A nanobody against a Chitinophaga LytTR domain

The target is a LytTR family DNA-binding domain-containing protein from an unclassified Chitinophaga; the sequence used may be just one domain of it.

Target sequence: MNDILFVEAMENYAAIHVPDRKIITHLTLKMLQEHLPATSFVQPHKSYLVAIDKINSIEGNTLYVGAFQIPVSKYQKEETLQRILHNRFLKR

The binder is a 116-residue nanobody, starting from: QVQLVESGGGLVQPGGRLRLSCAASGFTSGFLFMQWYRQSPGTERELVAAILVDSGKTDYGDSVKGRFTISRDNAKTTVYLEMNSLKPEDTATYYCSALYGGRDYWGRGTQVTVSS

This is the structural model for those sequences.
């Protein structure tokens, strides 16, 4: 779980991205989110679940996570930015 | 080399104000966060204020909310902390910090003392 960079929803499965590979599962993003620490992940787009601690930068409507570019939807942008920022105030 | 340099600390009376600055150099791309922490002797370091550098969105620790304001310049390489209505409890060393390339970078700190 500490290795997860982000999860991408596909037509019939989800791809869990970890360093150097991905894991295919039939779980939905909703089901995966229920099993992941709520304070550690954000959903910037209906098709993506992103580990907050793995975000390298944010430019406009794009999260940069390692070599990947993850879209931030217009409708989720305010909450996404607030979640990312508030995470700095949480103790680990 | 990556450097963060704080300035603007000093001695001020209760109810007074100060503006801290943190100048960043040695970076080739933007930061995710710039932040202010503070620490008094014998206490744990406290996150005071943070800014998402690209968007300008800010958040604050409960102890300073409404009194302190974090902001940045247009070039997004300098961060400010406007401190108003200062109290003796605000006495601390204030540290600038930046999250860049997945790492936290720290300045050396600037002393703020609030005393009669």

The site combines the target's Asp53 to Gly60 stretch, partly strand, with a helical face running from Leu81 to Phe89. Numbering is sequential along each chain, rather than following an antibody scheme. All structures are computed, and every binding outcome is a prediction drawn from them, not a measurement. Each step places replacements in the reference, the best design so far.

Step 1 is Phe33→Glu + Ile51→Thr + Lys57→Gln + Asp59→Asn. Phe33 rests on target Ile84, Leu85 and Arg88, Ile51 grazes Leu85, and Asp59 lies against Leu85 and Phe89. Lys57 covers target Leu81, Gln82 and Leu85, with a salt bridge to Glu78 and a hydrogen bond to Gln82. We'd expect much weaker binding than the reference's. No reliable pose emerges; a carboxylate on the hydrophobic helix face is one plausible cause.

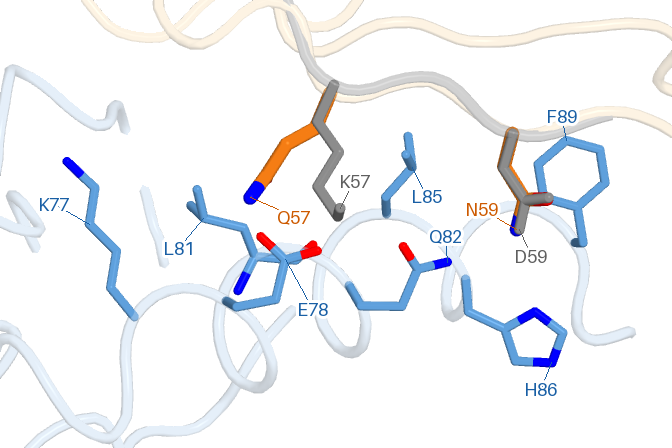
Lys57→Gln and Asp59→Asn overlaid on the earlier pose near target Glu78, Leu85 and Phe89, with old side chains gray, new ones orange and target residues blue. Only one of the repeated predictions is pictured each time, with dashes for its possible hydrogen bonds; the discussion ignores those that don't recur across predictions.

Step 2, Gly101→Arg + Gly102→Val, changes two CDR3 glycines that make no steady target contact. This form is predicted to perform far worse, with no dependable placement. The contacts don't explain why.

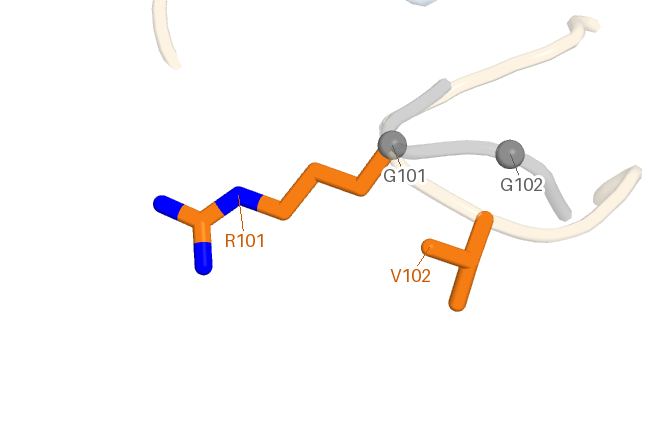
Gly101→Arg and Gly102→Val overlaid on the earlier pose, with no target residue close enough to draw.

Step 3 is Thr28→Gly + Ser29→Phe + Leu99→Arg + Arg103→Gln. Only Leu99 reaches the target, brushing Arg88. The takeaway is that predicted binding holds steady, so the reference stays. Arg99 sits near the like-charged target Arg88, and binder Phe33 leaves Ile84 and Leu85, while binder Asp54 gains contact with target Glu59. These shifts may offset one another.

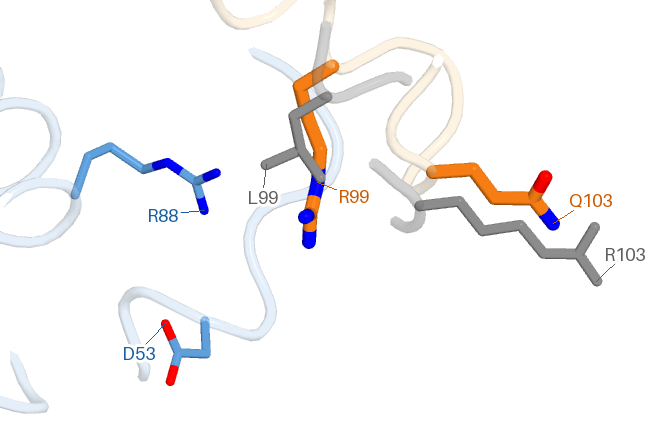
Leu99→Arg and Arg103→Gln with target Asp53 and Arg88.

Step 4 is Leu32→Val + Phe33→Asn + Leu52→Val + Asp59→Thr. Leu32 lies on target Ile55, Ser57 and Ile58, and the other three surround target Leu85, with Leu52 also reaching Leu81. The computed verdict is much poorer binding, without a trustworthy pose. Shrinking three hydrophobic side chains probably strips away too much packing.

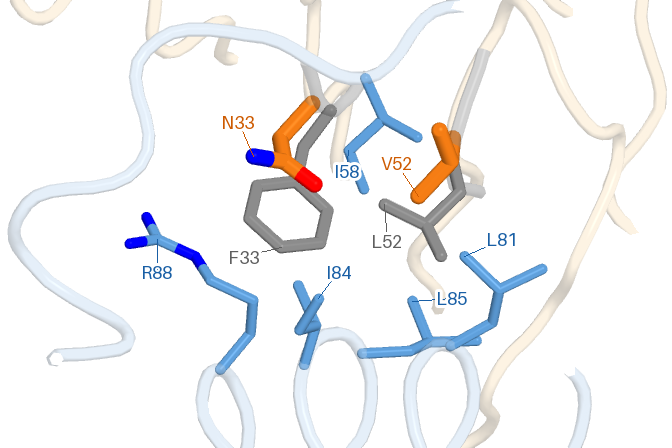
Phe33→Asn and Leu52→Val overlaid on the earlier pose near target Leu81, Ile84 and Leu85.

Step 5, Ser55→Ile + Leu99→Ile, alters residues that only skim target Leu81 and Arg88, respectively. The pair is a large predicted setback, and the model cannot settle on a pose. Such light contacts hardly account for it, though β-branching might strain either loop.

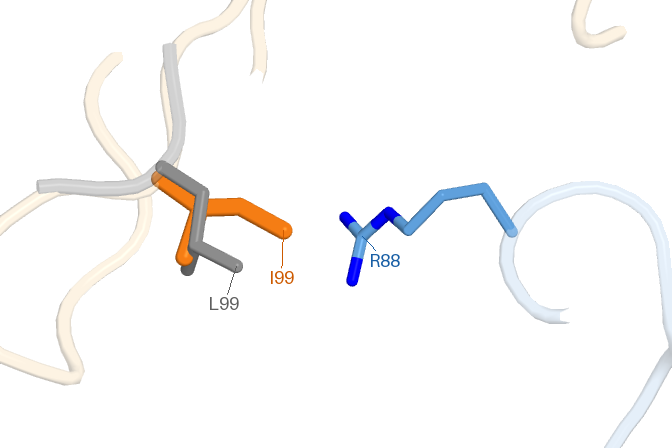
Leu99→Ile overlaid on the earlier pose beside target Arg88.

Step 6, Phe33→Ile + Lys57→Leu, replaces the ring on target Ile84, Leu85 and Arg88 and the lysine paired with target Glu78. We'd expect stronger binding, and this becomes the reference. Ile33 keeps target Leu85 and Arg88, while Leu57 covers Leu81, Gln82 and Leu85 without the lysine's polar bonds. Aliphatic side chains seem to suit this leucine-rich face, though the two replacements cannot be credited separately.

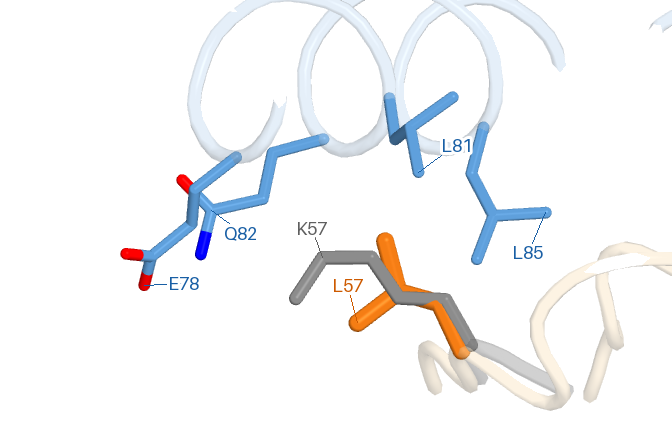
Lys57→Leu with target Glu78, Leu81, Gln82 and Leu85.

Step 7 is Leu52→Phe + Asp59→Thr. Leu52 nestles against target Leu81 and Leu85; Asp59, besides touching Leu85 and Phe89, now hydrogen-bonds to target His86. This form performs far worse in the model and has no convincing pose. The ring may crowd the helix, and threonine may not preserve the hydrogen bond.

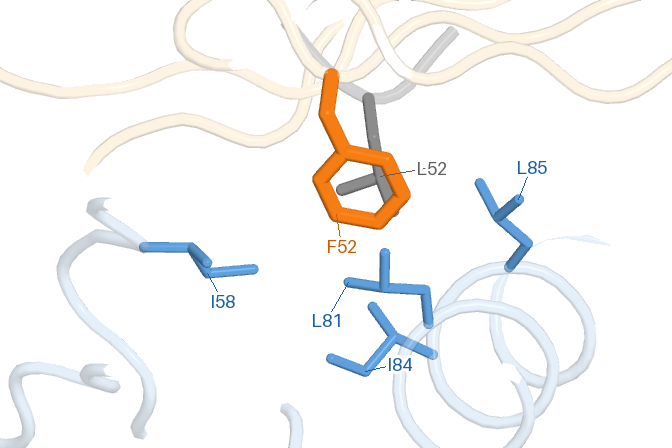
Leu52→Phe with target Ile58, Leu81, Ile84 and Leu85.

Step 8 is Leu32→His + Ile33→Phe + Ala50→Leu. Leu32 meets target Ser57 and Ile58, Ile33 meets Leu85 and Arg88, and Ala50 sits against Phe89. Here predicted binding deteriorates sharply, leaving the placement uncertain. Phe33 was accommodated at the start, so suspicion falls more on the polar His32 or the bulkier Leu50.

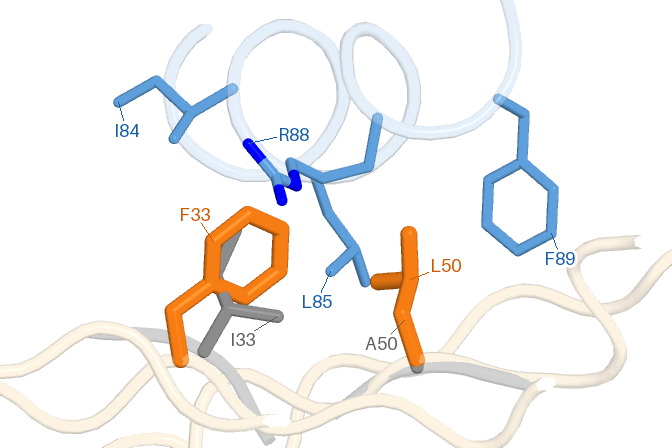
Ile33→Phe and Ala50→Leu overlaid on the earlier pose near target Leu85, Arg88 and Phe89.

Step 9 is Ile33→Glu + Asp54→Met + Asp59→Val. Ile33 and Asp59 flank target Leu85, while Asp54 touches target Ile58 and hydrogen-bonds to the Gly60 backbone. The modelled verdict is far weaker binding, with no secure pose. Putting charge beside target Leu85 while removing the groups that bond to Gly60 and His86 could well explain it.

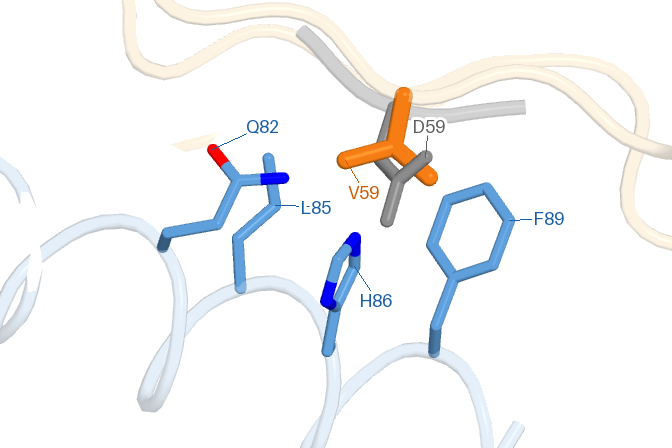
Asp59→Val with target Gln82, Leu85, His86 and Phe89.

Step 10 is Gly30→Tyr + Ile33→Val + Asp54→Met + Thr58→Phe. Gly30 and Thr58 graze target Ser57 and Leu85, respectively; Ile33 and Asp54 sit as just described. The combination is a predicted setback. Val33 keeps target Arg88 but loses Leu85, Met54 gives up the Gly60 bond and only skims Ile58, and neither new ring adds packing. New hydrogen bonds from the binder's Gly101 backbone to target Asn56 apparently cannot compensate.

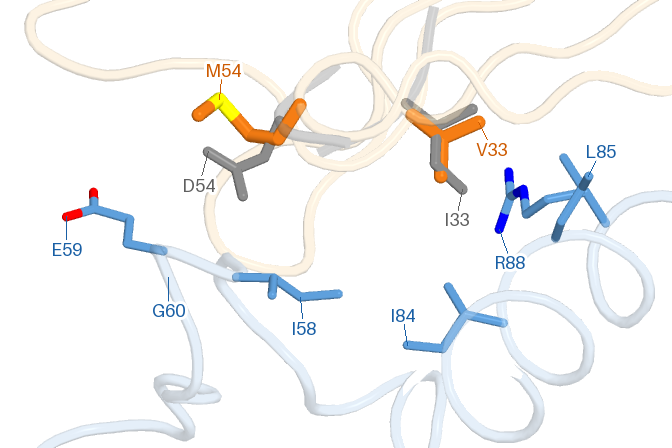
Ile33→Val and Asp54→Met with target Ile58, Gly60, Leu85 and Arg88.

Step 11, Gly30→Met + Thr58→Leu + Asp104→Pro, changes those same two lightly touching residues and the aspartate that forms a salt bridge with target Arg88. We'd expect much weaker binding, and no pose is well supported. Proline cannot make that bridge and may also distort CDR3.

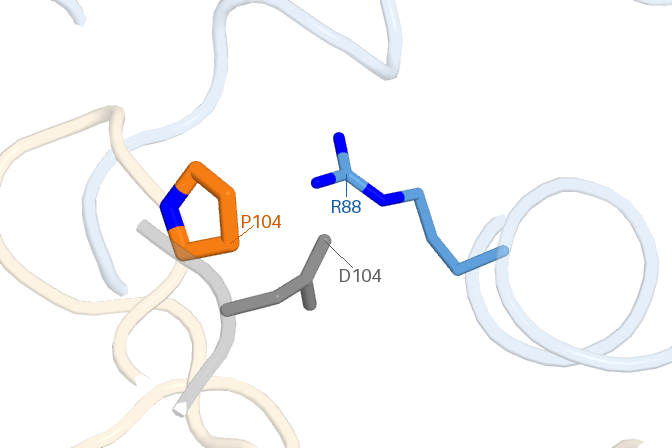
Asp104→Pro with target Arg88.

Step 12 is Thr28→Pro + Gly101→Arg + Gly102→Val, all at positions lacking steady target contact. This form is predicted to perform better and takes over as the reference. Val102 settles on target Lys54, Arg101 brushes Asn56, and Pro28 stays clear. The added contact may help, but the same CDR3 pair fared badly in step 2, so its effect seems to depend on Pro28, the step 6 replacements, or both.

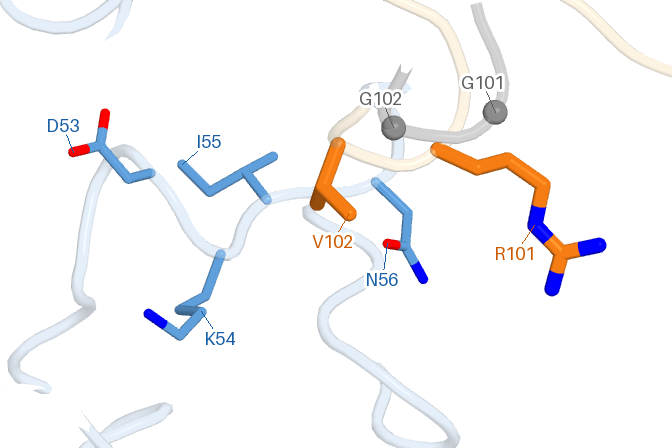
Gly101→Arg and Gly102→Val with target Asp53, Lys54, Ile55 and Asn56.

Step 13 is Leu52→Glu + Asp59→Phe + Leu99→Phe. Leu52 contacts target Leu81 and Leu85, Asp59 bonds to His86, and Leu99 now leans on Arg88. The takeaway is a steep fall in predicted binding, with the pose unresolved. Burying glutamate against two leucines is probably costly, as may be losing the hydrogen bond.

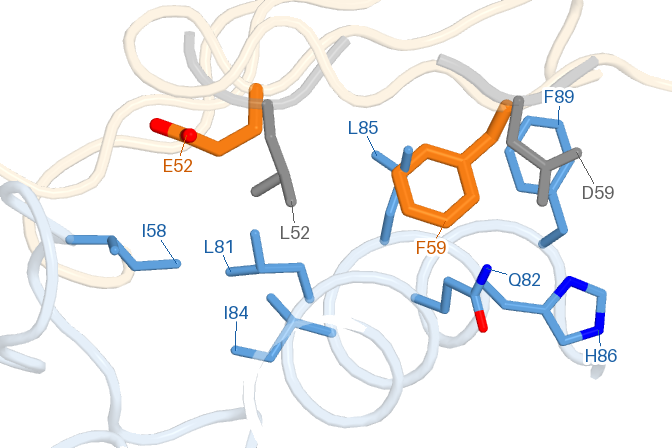
Leu52→Glu and Asp59→Phe overlaid on the earlier pose near target Leu81, Leu85 and His86.

Step 14 is Leu32→Tyr + Gln35→Phe + Asp59→Phe. Leu32 covers target Ile55, Ser57 and Ile58, while Gln35 and Asp59 hydrogen-bond to target Arg88 and His86, respectively. The computed verdict is far poorer binding, with no credible pose. Phenylalanine can supply neither bond, and three added rings may overfill the interface.

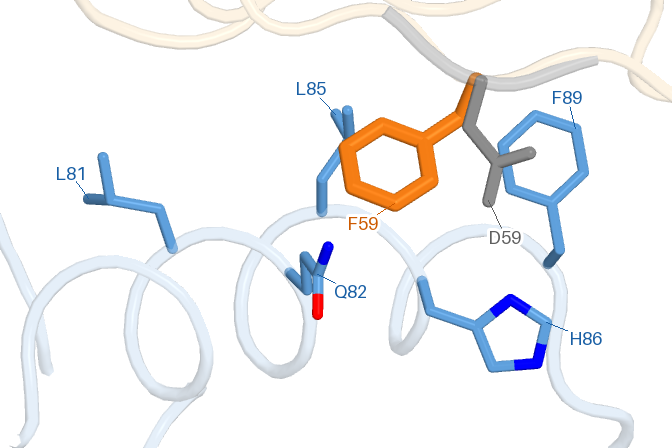
Asp59→Phe overlaid on the earlier pose near target Leu85, His86 and Phe89.

Step 15, Ile51→His + Thr58→Ser, changes two residues at the fringe of target Leu85. The pair is a setback for predicted binding. Both new residues graze that leucine as before, so the contacts offer no explanation; position 51 usually faces a nanobody's core, and histidine may support CDR2 less well.

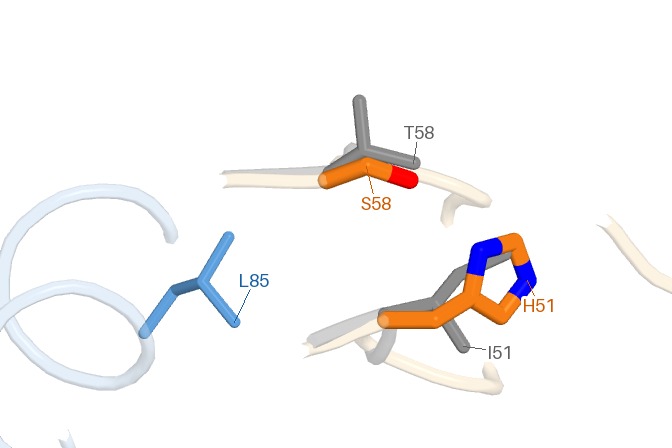
Ile51→His and Thr58→Ser with target Leu85.

Step 16 is Ile51→Ser + Ser55→Ile, at light contacts with target Leu85 and Leu81, respectively. We'd expect binding far weaker than the reference's. Ser51 still skims target Leu85 and Ile55 gains packing on Leu81, but binder Asp54 loses target Ile58 and the Gly60 bond, and binder Leu32 leaves target Ile55. CDR2 may have shifted at the expense of its hold on the strand.

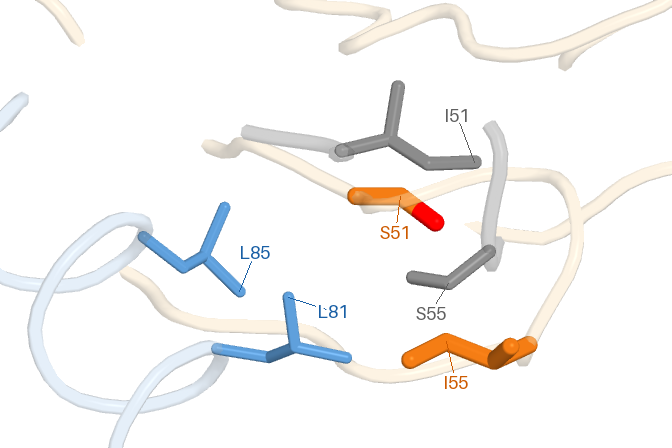
Ile51→Ser and Ser55→Ile with target Leu81 and Leu85.

Step 17 is Leu32→Asn + Ile51→Phe + Arg101→Tyr + Val102→Ile. Leu32 lies over target Ile55, Ser57 and Ile58, Ile51 grazes Leu85, Arg101 brushes Asn56, and Val102 rests on Lys54. This form performs far worse in the model, which finds no reliable placement. A polar asparagine against two isoleucines is one likely contributor.

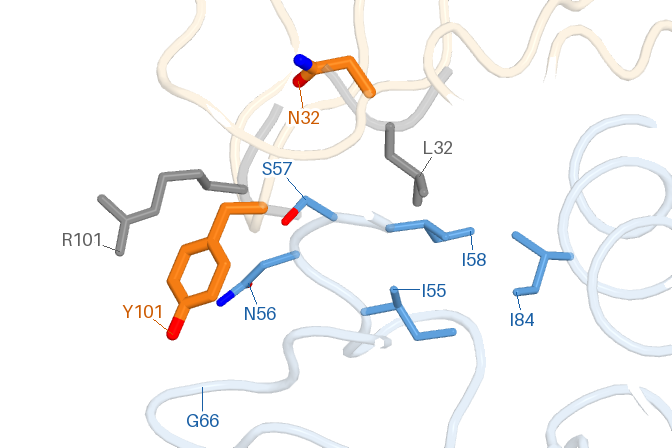
Leu32→Asn and Arg101→Tyr overlaid on the earlier pose near target Ile55, Asn56, Ser57 and Ile58.

Step 18 is Asp54→Glu + Leu57→Ser. Asp54 touches target Ile58 and Glu59 and bonds to the Gly60 backbone; Leu57 covers target Leu81, Gln82 and Leu85. Predicted binding deteriorates badly, and no firm pose remains. Serine probably leaves the helix uncovered, while the longer glutamate may misplace its carboxylate.

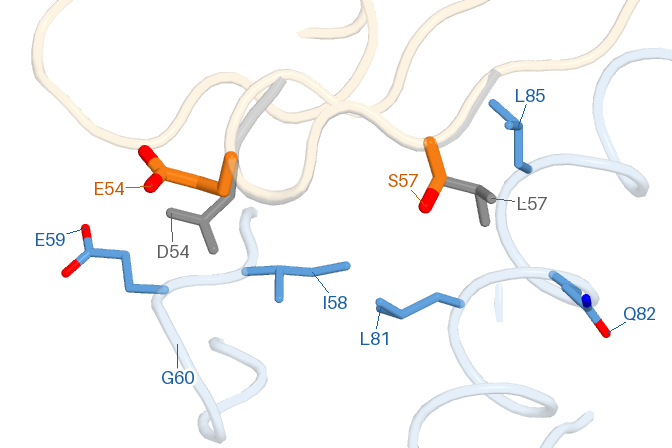
Asp54→Glu and Leu57→Ser overlaid on the earlier pose near target Gly60, Leu81 and Leu85.

Step 19 is Ser29→Gly + Phe31→Pro + Ile51→Leu + Leu99→Tyr. The first two have no steady target contact, Ile51 grazes target Leu85, and Leu99 leans on Arg88. The computed verdict is improved binding, making this the reference. Gly29 and Pro31 stay clear, Leu51 still grazes target Leu85, and Tyr99 lies against Arg88. Binder Ala50 gains target Leu85, while binder Leu32 and Asp54 lose packing on target Ile55 and Ile58, respectively. An aromatic ring against arginine could help, as could a reshaped CDR1, but neither is tested alone.

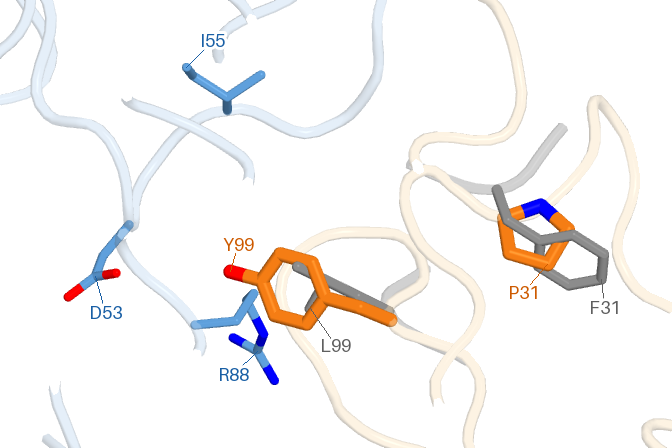
Leu99→Tyr and Phe31→Pro with target Asp53, Ile55 and Arg88.

That design is the best overall. It carries the replacements from steps 6, 12 and 19, has a confidently modelled interface, and is predicted to bind far better than the start.

Final sequence: QVQLVESGGGLVQPGGRLRLSCAASGFPGGPLIMQWYRQSPGTERELVAALLVDSGLTDYGDSVKGRFTISRDNAKTTVYLEMNSLKPEDTATYYCSAYYRVRDYWGRGTQVTVSS

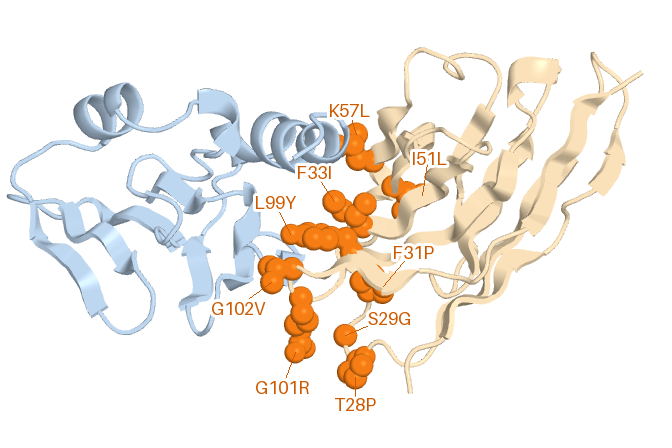
The whole final complex, with the target pale blue, the binder pale orange and side chains that differ from the start as orange spheres.

The predictions favor a binder that covers the target's Leu81, Leu85 and Phe89 with mostly aliphatic side chains: Ile33, Leu52, Leu57, framework Leu47 and a small Ala50. Target Arg88 is held by a salt bridge from Asp104, a hydrogen bond from Gln35 and packing from Tyr99, while binder Asp59 hydrogen-bonds to target His86. On the other side of the site, Leu32 covers target Ser57 and Ile58, and Val102 reaches target Lys54. Position 51 appears to prefer leucine or isoleucine, and aspartate is the safer choice at 54, although its Gly60 bond is not among the final contacts.

They disfavor polar or charged side chains at binder positions 32, 33 and 52, resizing Leu32 or Leu52, isoleucine at 55, and removing the polar groups at 35, 59 and 104. Because every replacement came with others, these preferences remain inferences from combinations.